User: What surface does this 69-residue minibinder cover on its target, an S-adenosyl-L-methionine methyltransferase from Pseudomonadota?

Target: MSRLDSFIRRVTAQRDCLNAAAVLVRDLPGPVLEFGLGNGRTYDHLRSLLPDRQIFVFERQVAAHPDCIPPDECLLLGDLHETLDGAGAVIGAPAVLAHVDIGSGDPAANAELAAFLAPRLHKLMSTGGIVVSDQDLGIAEWEPVALPSGVRQGRYFMRRV

Starting binder: NGVSDLSTPERQRDFEAALYVYKFLMAHYLKRGVSLEEAVAIIAKRLEKAGFPELAIRLAEKKYREALA

The two are predicted to dock like this:
């Protein structure tokens, strides 16, 4: 499989999972959380899916296209170890949808960050909210949600809080 | 004394998180023309609603104001 094929498969999975999650939460109250901005593709997609929702973005370094950078009040800039414990006070309401896109080329660092994030994210989420993640966050209370057709098991995770 | 007030890891984390929120929200409010004292009151209320202990809120305010001096 080429690097291009892997990329297309990954972004297709992200889009399809976010589309499905948006349908599931459309009638539920709450803001959206985006962990990882990258070049802003999935943030931009979330804006189109849920145009009436605030989307709070967590990122260490802004590298996105200028049109895909959230307003300052919705951008929690910094290391997650510094931003997460106060995030509830910034967001101001339980979140209905979270997209976690924190993976790097270092599996040990990914696992450590996922373990740090998971319980804190649980506290930020509304009961019945949806988590879409590139990492297995391992929260036993969360129920699996069926992945869209064509999304391979183990590549992306969908859970209900 | 602020040192004795931060004697446990939990209190230290609460303080650091509250201080982060102060810095974050204060920058937002001051940019929009909210006065310092109005912003302090708003931030304290949001931290209280989010479940922060009163000690963490008071110490974060104190630390934030000291940084302004």
């Amino acid at each position: 499989m080429s690097r291009l094929d892997s990329f297309i498969r990954r972004v297709t999975a992200q889009r399809d999972c976010l589309n499905a999650a948006a349908v599931l939460v459309r009638d539920l109250p709450g803001p959206v959380l985006e962990f990882g901005l990258g070049n802003g593709r999935t943030y931009d997609h979330l804006r189109s899916l849920l145009p009436d929702r605030q989307i709070f973005v967590f990122e260490r370094q802004v590298a996105a296209h200028p049109d895909c950078i959230p307003p300052d009040e919705c951008l929690l800039l910094g290391d997650l170890h510094e931003t997460l414990d106060g995030a509830g006070a910034v967001i101001g309401a339980p979140a209905v949808l979270a997209h976690v896109d924190i993976g790097s080329g270092d599996p040990a660092a990914n696992a450590e960050l996922a373990a740090f994030l998971a319980p804190r994210l649980h506290k930020l989420m509304s009961t019945g909210g949806i988590v879409v993640s590139d990492q297995d966050l391992g929260i036993a209370e969360w129920e699996p949600v069926a992945l869209p057709s064509g999304v391979r098991q183990g590549r992306y995770f969908m859970r209900r809080v | 004394n602020g040192v004795s007030d931060l004697s446990t890891p939990e209190r230290q984390r609460d303080f650091e998180a509250a201080l982060y929120v102060y810095k974050f929200l204060m920058a937002h409010y001051l940019k929009r023309g909210v006065s310092l004292e109005e912003a302090v009151a708003i931030i304290a209320k949001r931290l209280e609603k989010a479940g922060f202990p009163e000690l963490a809120i008071r110490l974060a305010e104190k630390k934030y104001r000291e940084a302004l001096a």

Expert: It covers a helical patch of mostly small side chains, including Thr83, Asp85, Gly86, Ala89 and Val90, along with the strand residues Leu75 and Leu76 and an acidic loop bearing Asp72 and Glu73. The binder's first helix lies across this surface, and its second meets the target at Ala89 and Val90. Every structure here, and every gain, loss or tie in binding, is computed rather than measured.

User: Each round is compared with the best design so far, the baseline. Which way does binding move with Phe52Trp in the binder?

Expert: Sharply downward, by prediction. Phe52, in a binder loop, grazes the target's Asp85, Gly86 and Ala89. With tryptophan the binder has no reliable placement, perhaps because the larger ring does not fit.

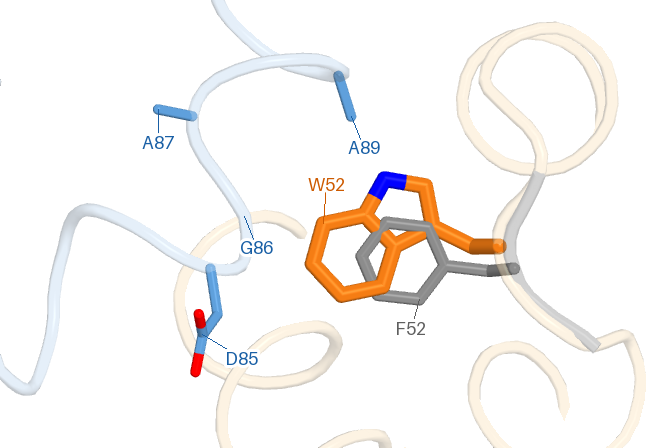
Phe52Trp laid onto the earlier pose, with the old side chain gray, the new one orange, and target Asp85, Gly86 and Ala89 blue. Only one of the repeated predictions is pictured each time, with dashes for its possible hydrogen bonds; some don't hold up in repeat predictions, and the text doesn't count them.

User: What is the expected outcome of Arg46Asn?

Expert: Likely impaired binding. From the binder's second helix, Arg46 hydrogen-bonds to the backbone of target Ala89 and Val90. Asparagine is probably too short to do so, and the variant's pose is uncertain.

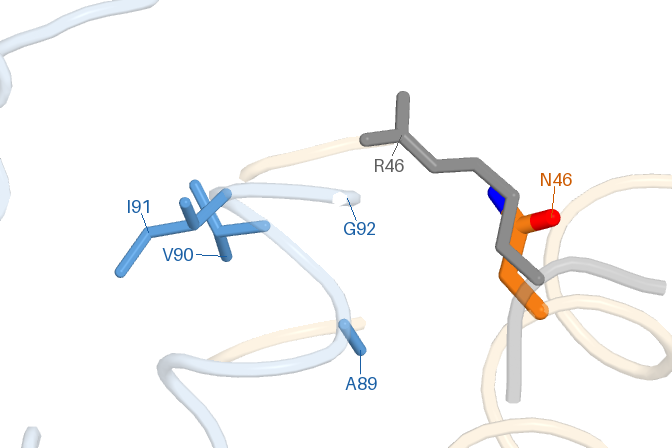
Arg46Asn beside target Ala89, Val90, Ile91 and Gly92.

User: Is the binder worse after Phe52Ile?

Expert: No, it is predicted to bind far better, and becomes the baseline. Ile52 only brushes target Asp85, while binder Leu47 now rests against target Ala89. The smaller hydrophobic side chain may let the second helix settle closer.

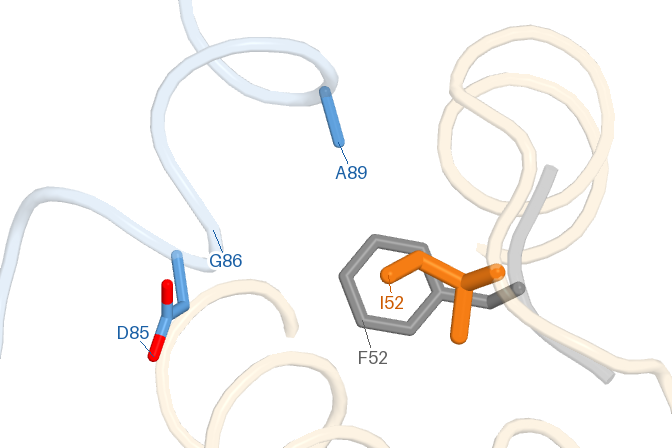
Phe52Ile beside target Asp85, Gly86 and Ala89.

User: Does binding get worse or better with Tyr20Arg?

Expert: Much worse, in the prediction. Tyr20, on the binder's first helix, lies against target Thr83. Arginine yields no dependable pose, suggesting that a flexible, charged chain cannot replace that ring.

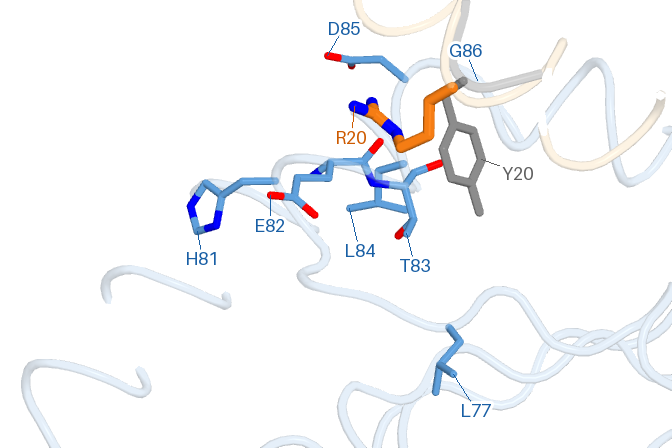
Tyr20Arg laid onto the earlier pose, near target Glu82, Thr83 and Asp85.

User: Were the binder to carry Phe24Tyr, how would it fare?

Expert: It is expected to fare far worse. Phe24, also on the first helix, nestles among target Glu73, Leu75, Leu76 and Val90. No clear pose emerges with tyrosine, whose hydroxyl may be costly to bury there.

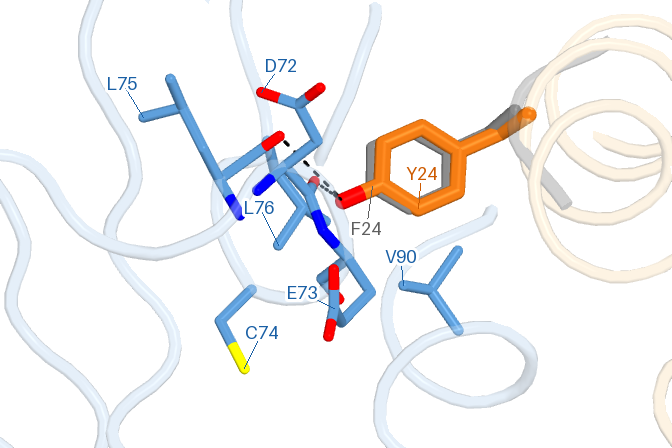
Phe24Tyr among target Glu73, Leu75, Leu76 and Val90.

User: Would you keep Ala50Gly or drop it?

Expert: Drop it; predicted binding suffers. Ala50, on the binder's second helix, sits against target Ala89, whereas glycine makes no lasting contact. Losing the methyl group probably costs packing and may also loosen the helix.

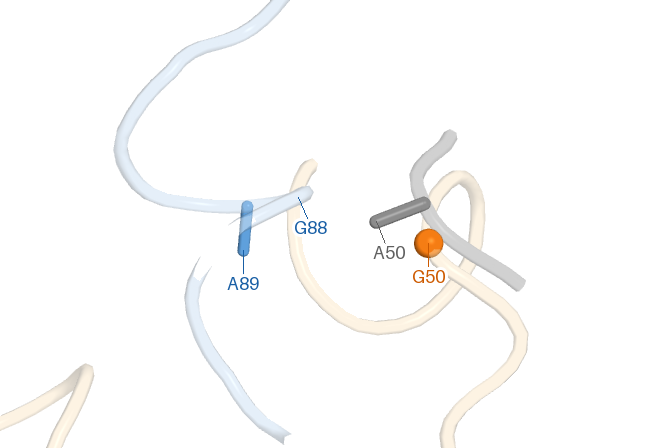
Ala50Gly beside target Gly88 and Ala89.

User: Which direction does binding take with Tyr20Asn?

Expert: Steeply downward, as modelled. The ring's contact with target Thr83 gives way to a faint touch on Glu82. The binder shifts, and its Phe24 loses target Leu76. Binder Arg13 also moves away from the similarly charged target Arg120, but any relief appears too small to compensate.

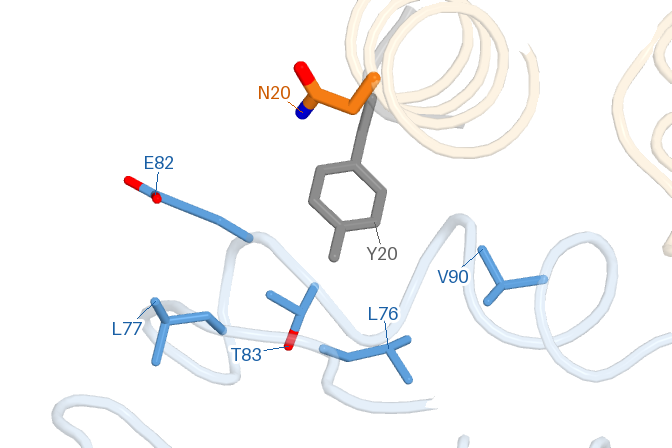
Tyr20Asn with target Leu76, Glu82 and Thr83.

User: Give the expected outcome of Leu55Glu against the baseline.

Expert: Likely improved, so it joins Ile52 in the baseline. Neither residue at this third-helix position holds a contact with the target, so the contacts do not explain the gain.

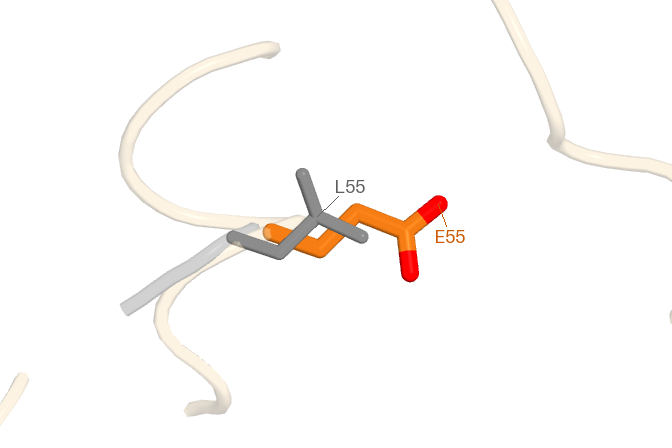
Leu55Glu, with no target residue close enough to draw.

User: Does Ile52Phe make this a worse binder?

Expert: Yes, predicted binding is far worse. The restored phenylalanine again skims target Gly86 and Ala89 as well as Asp85, and binder Leu47 loses its hold on Ala89. This mirrors the earlier round at this position, and Ile52 stays.

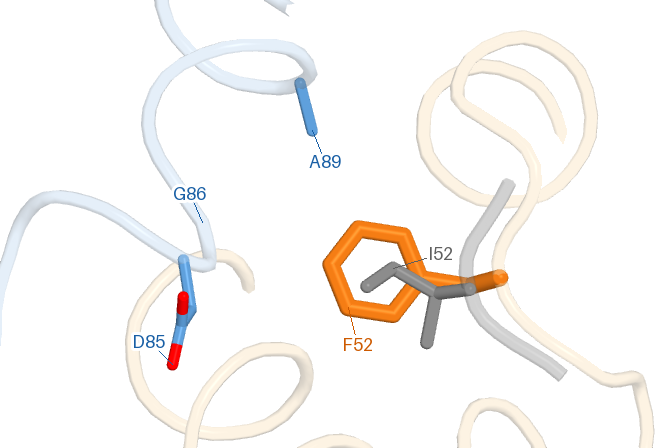
Ile52Phe beside target Asp85, Gly86 and Ala89.

User: Is binding worse or better with Phe24Ile?

Expert: Much worse, by the computed estimate. The binder can no longer be placed with confidence. Isoleucine is hydrophobic, but its short, branched shape probably cannot span target Glu73, Leu75, Leu76 and Val90 as the ring does.

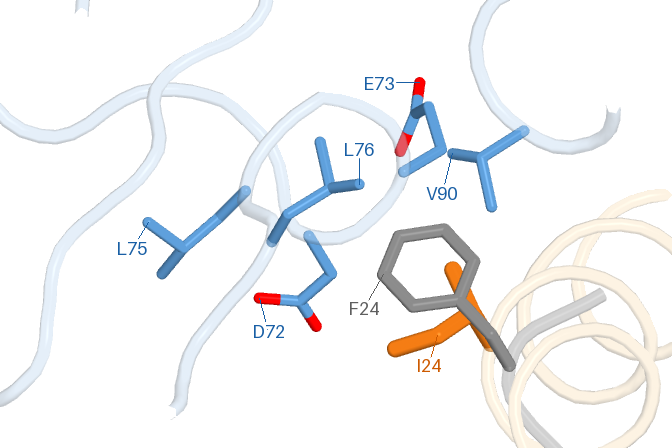
Phe24Ile among target Glu73, Leu75, Leu76 and Val90.

User: How would the binder fare with Ala27Pro?

Expert: It is predicted to be on par with the baseline, which stays as it is. Neither residue steadily touches the target, though binder Lys31 loses its salt bridge to target Asp72. Proline may distort this end of the first helix, at little apparent cost.

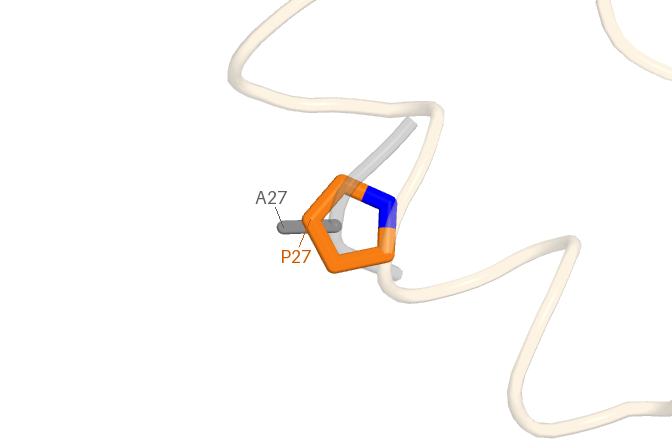
Ala27Pro, with no target residue near enough to show.

User: Should Phe24Lys be kept or dropped?

Expert: Either way; modelled binding hardly shifts, and the baseline retains Phe24. Lysine gives up the ring's packing on target Glu73, Leu75 and Leu76 but still lies against Val90. It hydrogen-bonds to the backbone of target Asp72 and Leu75 and forms a salt bridge with Asp72, which binder Lys31 loses. These polar contacts seem to repay the lost packing.

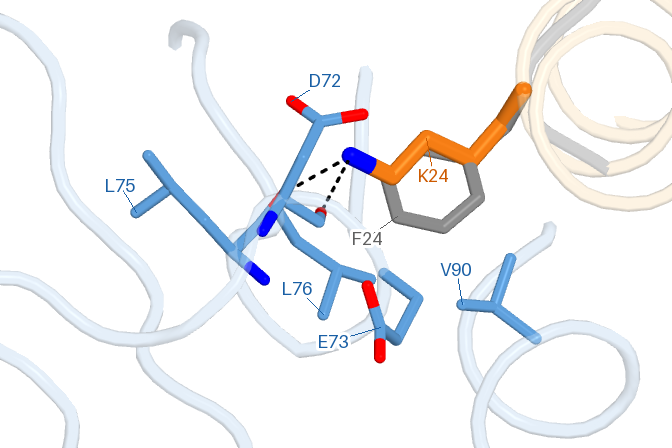
Phe24Lys with target Asp72, Leu75 and Val90.

User: Where does binding go with Arg46Phe?

Expert: Far downward, in the prediction, with no trustworthy pose. In this baseline, Arg46 leans on target Ala89 and Gly92 besides bonding to the backbone of Ala89 and Val90. Phenylalanine offers bulk, but its ring cannot donate those hydrogen bonds, which may explain the loss.

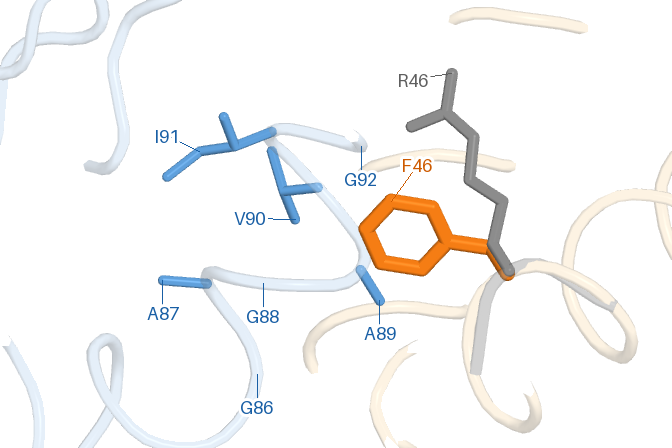
Arg46Phe laid onto the earlier pose, near target Ala89, Val90 and Gly92.

User: What outcome is expected for Tyr20His?

Expert: Likely severely impaired binding, with the pose unresolved. Histidine's ring is smaller and more polar, so aromatic character alone seems insufficient against target Thr83.

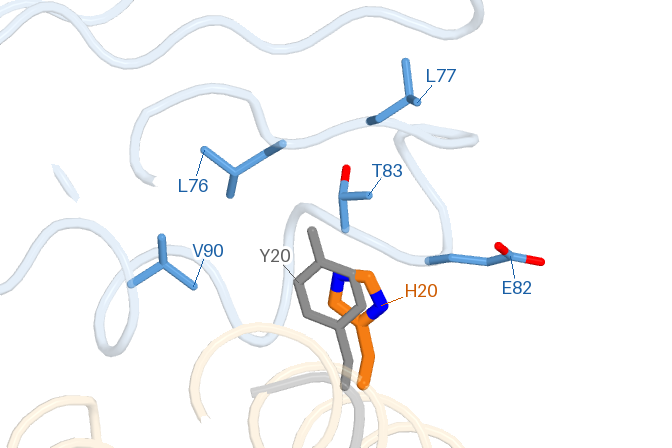
Tyr20His with target Leu76, Glu82 and Thr83.

User: Is the binder worse with Ile52Asn?

Expert: Yes, it is computed to bind much worse and has no settled placement. Ile52 makes only glancing contact with target Asp85, so a polar residue of similar size may instead upset the binder's own packing around the loop.

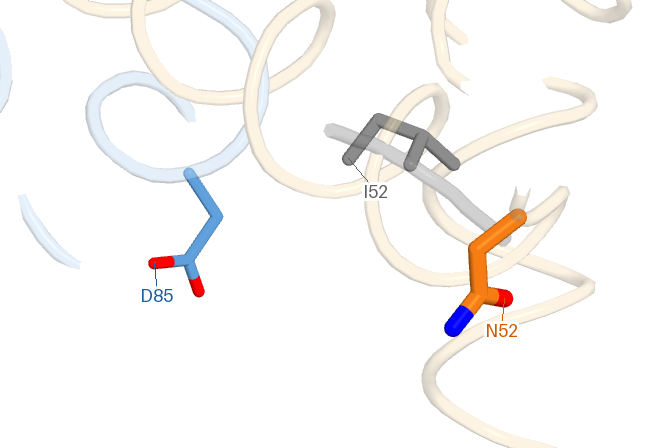
Ile52Asn laid onto the earlier pose, beside target Asp85.

User: Do Phe24Arg, Arg46Lys and Leu47Arg together make binding worse or better?

Expert: Far worse, by prediction, leaving no credible pose. They remove the ring against the target's strand, shorten the side chain that bonds to its backbone, and put a charge where leucine meets target Ala89. No single change can be assigned the blame.

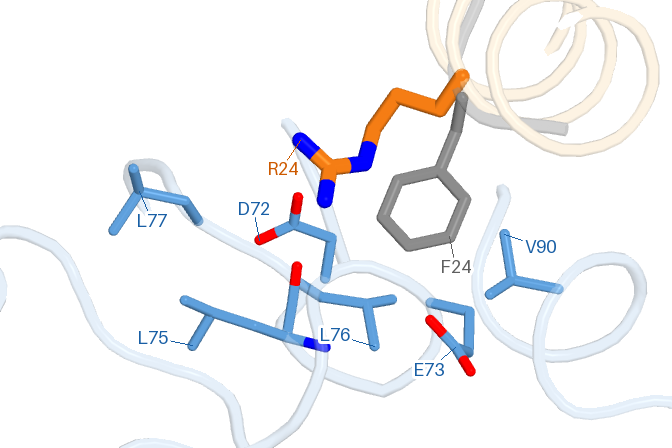
Phe24Arg laid onto the earlier pose, near target Asp72, Leu75, Leu76 and Val90.

User: Were it to carry Tyr20Arg, Phe24Lys and Arg46Ala, how would it do?

Expert: Much worse than the baseline is the prediction, and its position is uncertain. Phe24Lys is tolerated alone, but Tyr20Arg, opposite target Thr83, is already damaging alone, and alanine cannot make arginine's bonds to target Ala89 and Val90. This round does not separate their effects.

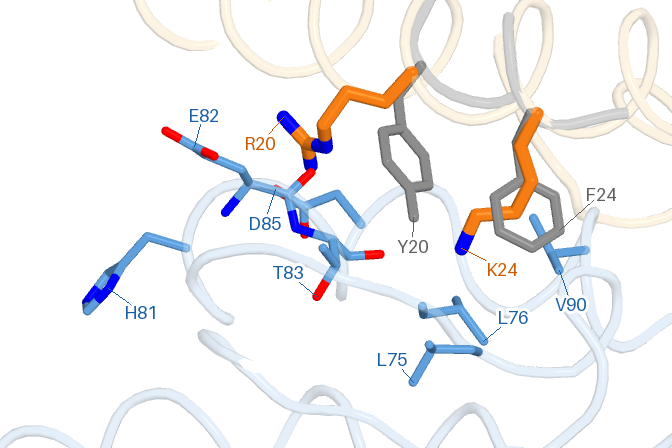
Phe24Lys and Tyr20Arg laid onto the earlier pose, near target Leu75, Leu76, Thr83 and Val90.

User: Would you keep or drop Arg46Gly?

Expert: Drop it; expected binding suffers badly, and no firm pose remains. Glycine has no side chain to bond to target Ala89 and Val90 or to cover Gly92, and it may destabilize the binder's second helix.

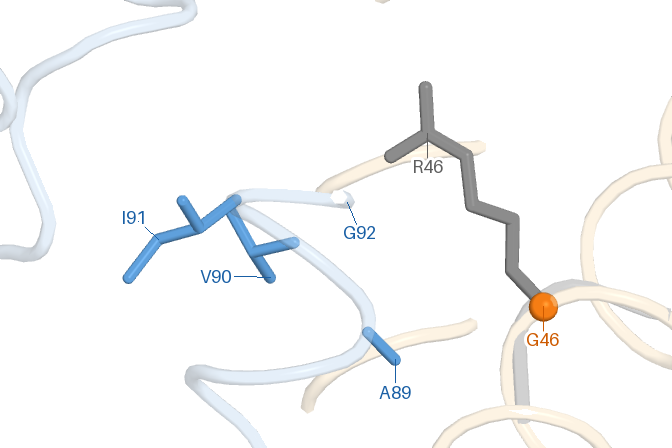
Arg46Gly laid onto the earlier pose, near target Ala89, Val90 and Gly92.

User: Which way does binding move with Gln12Arg, Ala27Pro and Ile52Phe together?

Expert: Upward, by prediction, making this the new baseline. Positions 12 and 27, on the binder's first helix, have no stable target contact before or after. Phe52 lightly touches target Gly86 in addition to Asp85. Binder His28 gains packing against target Asp72, while binder Lys31 loses its salt bridge there.

Alone, Ala27Pro is neutral and Ile52Phe is very harmful, so the effect at position 52 may depend on the surrounding sequence. Gln12Arg is never tried alone and cannot take the credit, and the contacts do not clearly explain the gain.

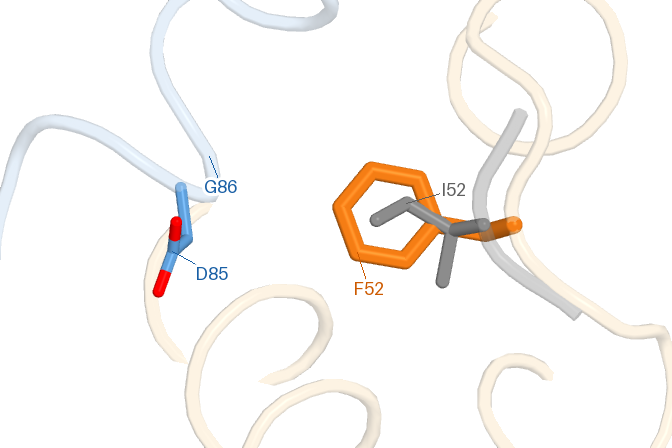
Ile52Phe beside target Asp85 and Gly86.

User: Which design is best overall?

Expert: That last variant, which has a confidently modelled interface and is predicted to bind far better than the start. It carries Gln12Arg, Ala27Pro and Leu55Glu, with position 52 back at phenylalanine.

Final binder: NGVSDLSTPERRRDFEAALYVYKFLMPHYLKRGVSLEEAVAIIAKRLEKAGFPEEAIRLAEKKYREALA

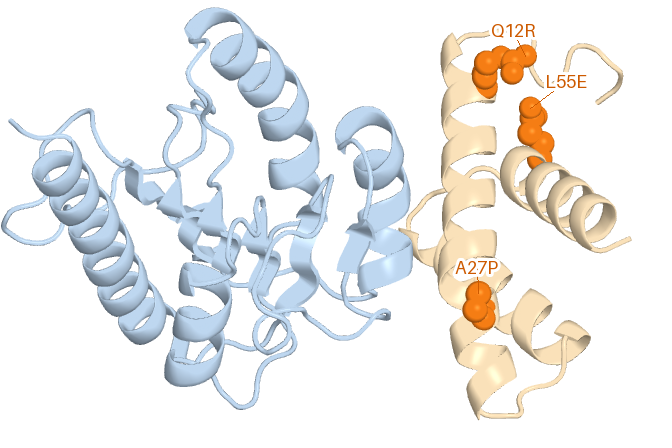
The whole final complex, with the target pale blue, the binder pale orange and the side chains that differ from the start as orange spheres.

User: What does this target want from a binder?

Expert: The predictions favor close, mostly nonpolar packing over its helical patch. Binder Ala17 meets target Asp85, Val21 covers the target's Gly86 and Ala89, Leu25 meets its Val90, and Leu47 and Ala50 rest on its Ala89. Trimming Ala50 to glycine is disfavored.

Binder positions 20, 24 and 46 appear to carry the interface. Position 20 favors tyrosine against target Thr83 over arginine, asparagine or histidine. Position 24 favors phenylalanine against the target's strand and Val90, or equally a lysine that reaches its Asp72, but not tyrosine or isoleucine. Position 46 favors arginine, a long hydrogen-bond donor for the backbone of target Ala89 and Val90, over asparagine, phenylalanine or glycine.

At binder position 52, the predictions argue against tryptophan and asparagine, and prefer isoleucine to phenylalanine as a single change, although phenylalanine does well alongside Arg12 and Pro27. The salt bridge from binder Lys31 looks dispensable, and glutamate is favored over leucine at position 55 even without a lasting target contact.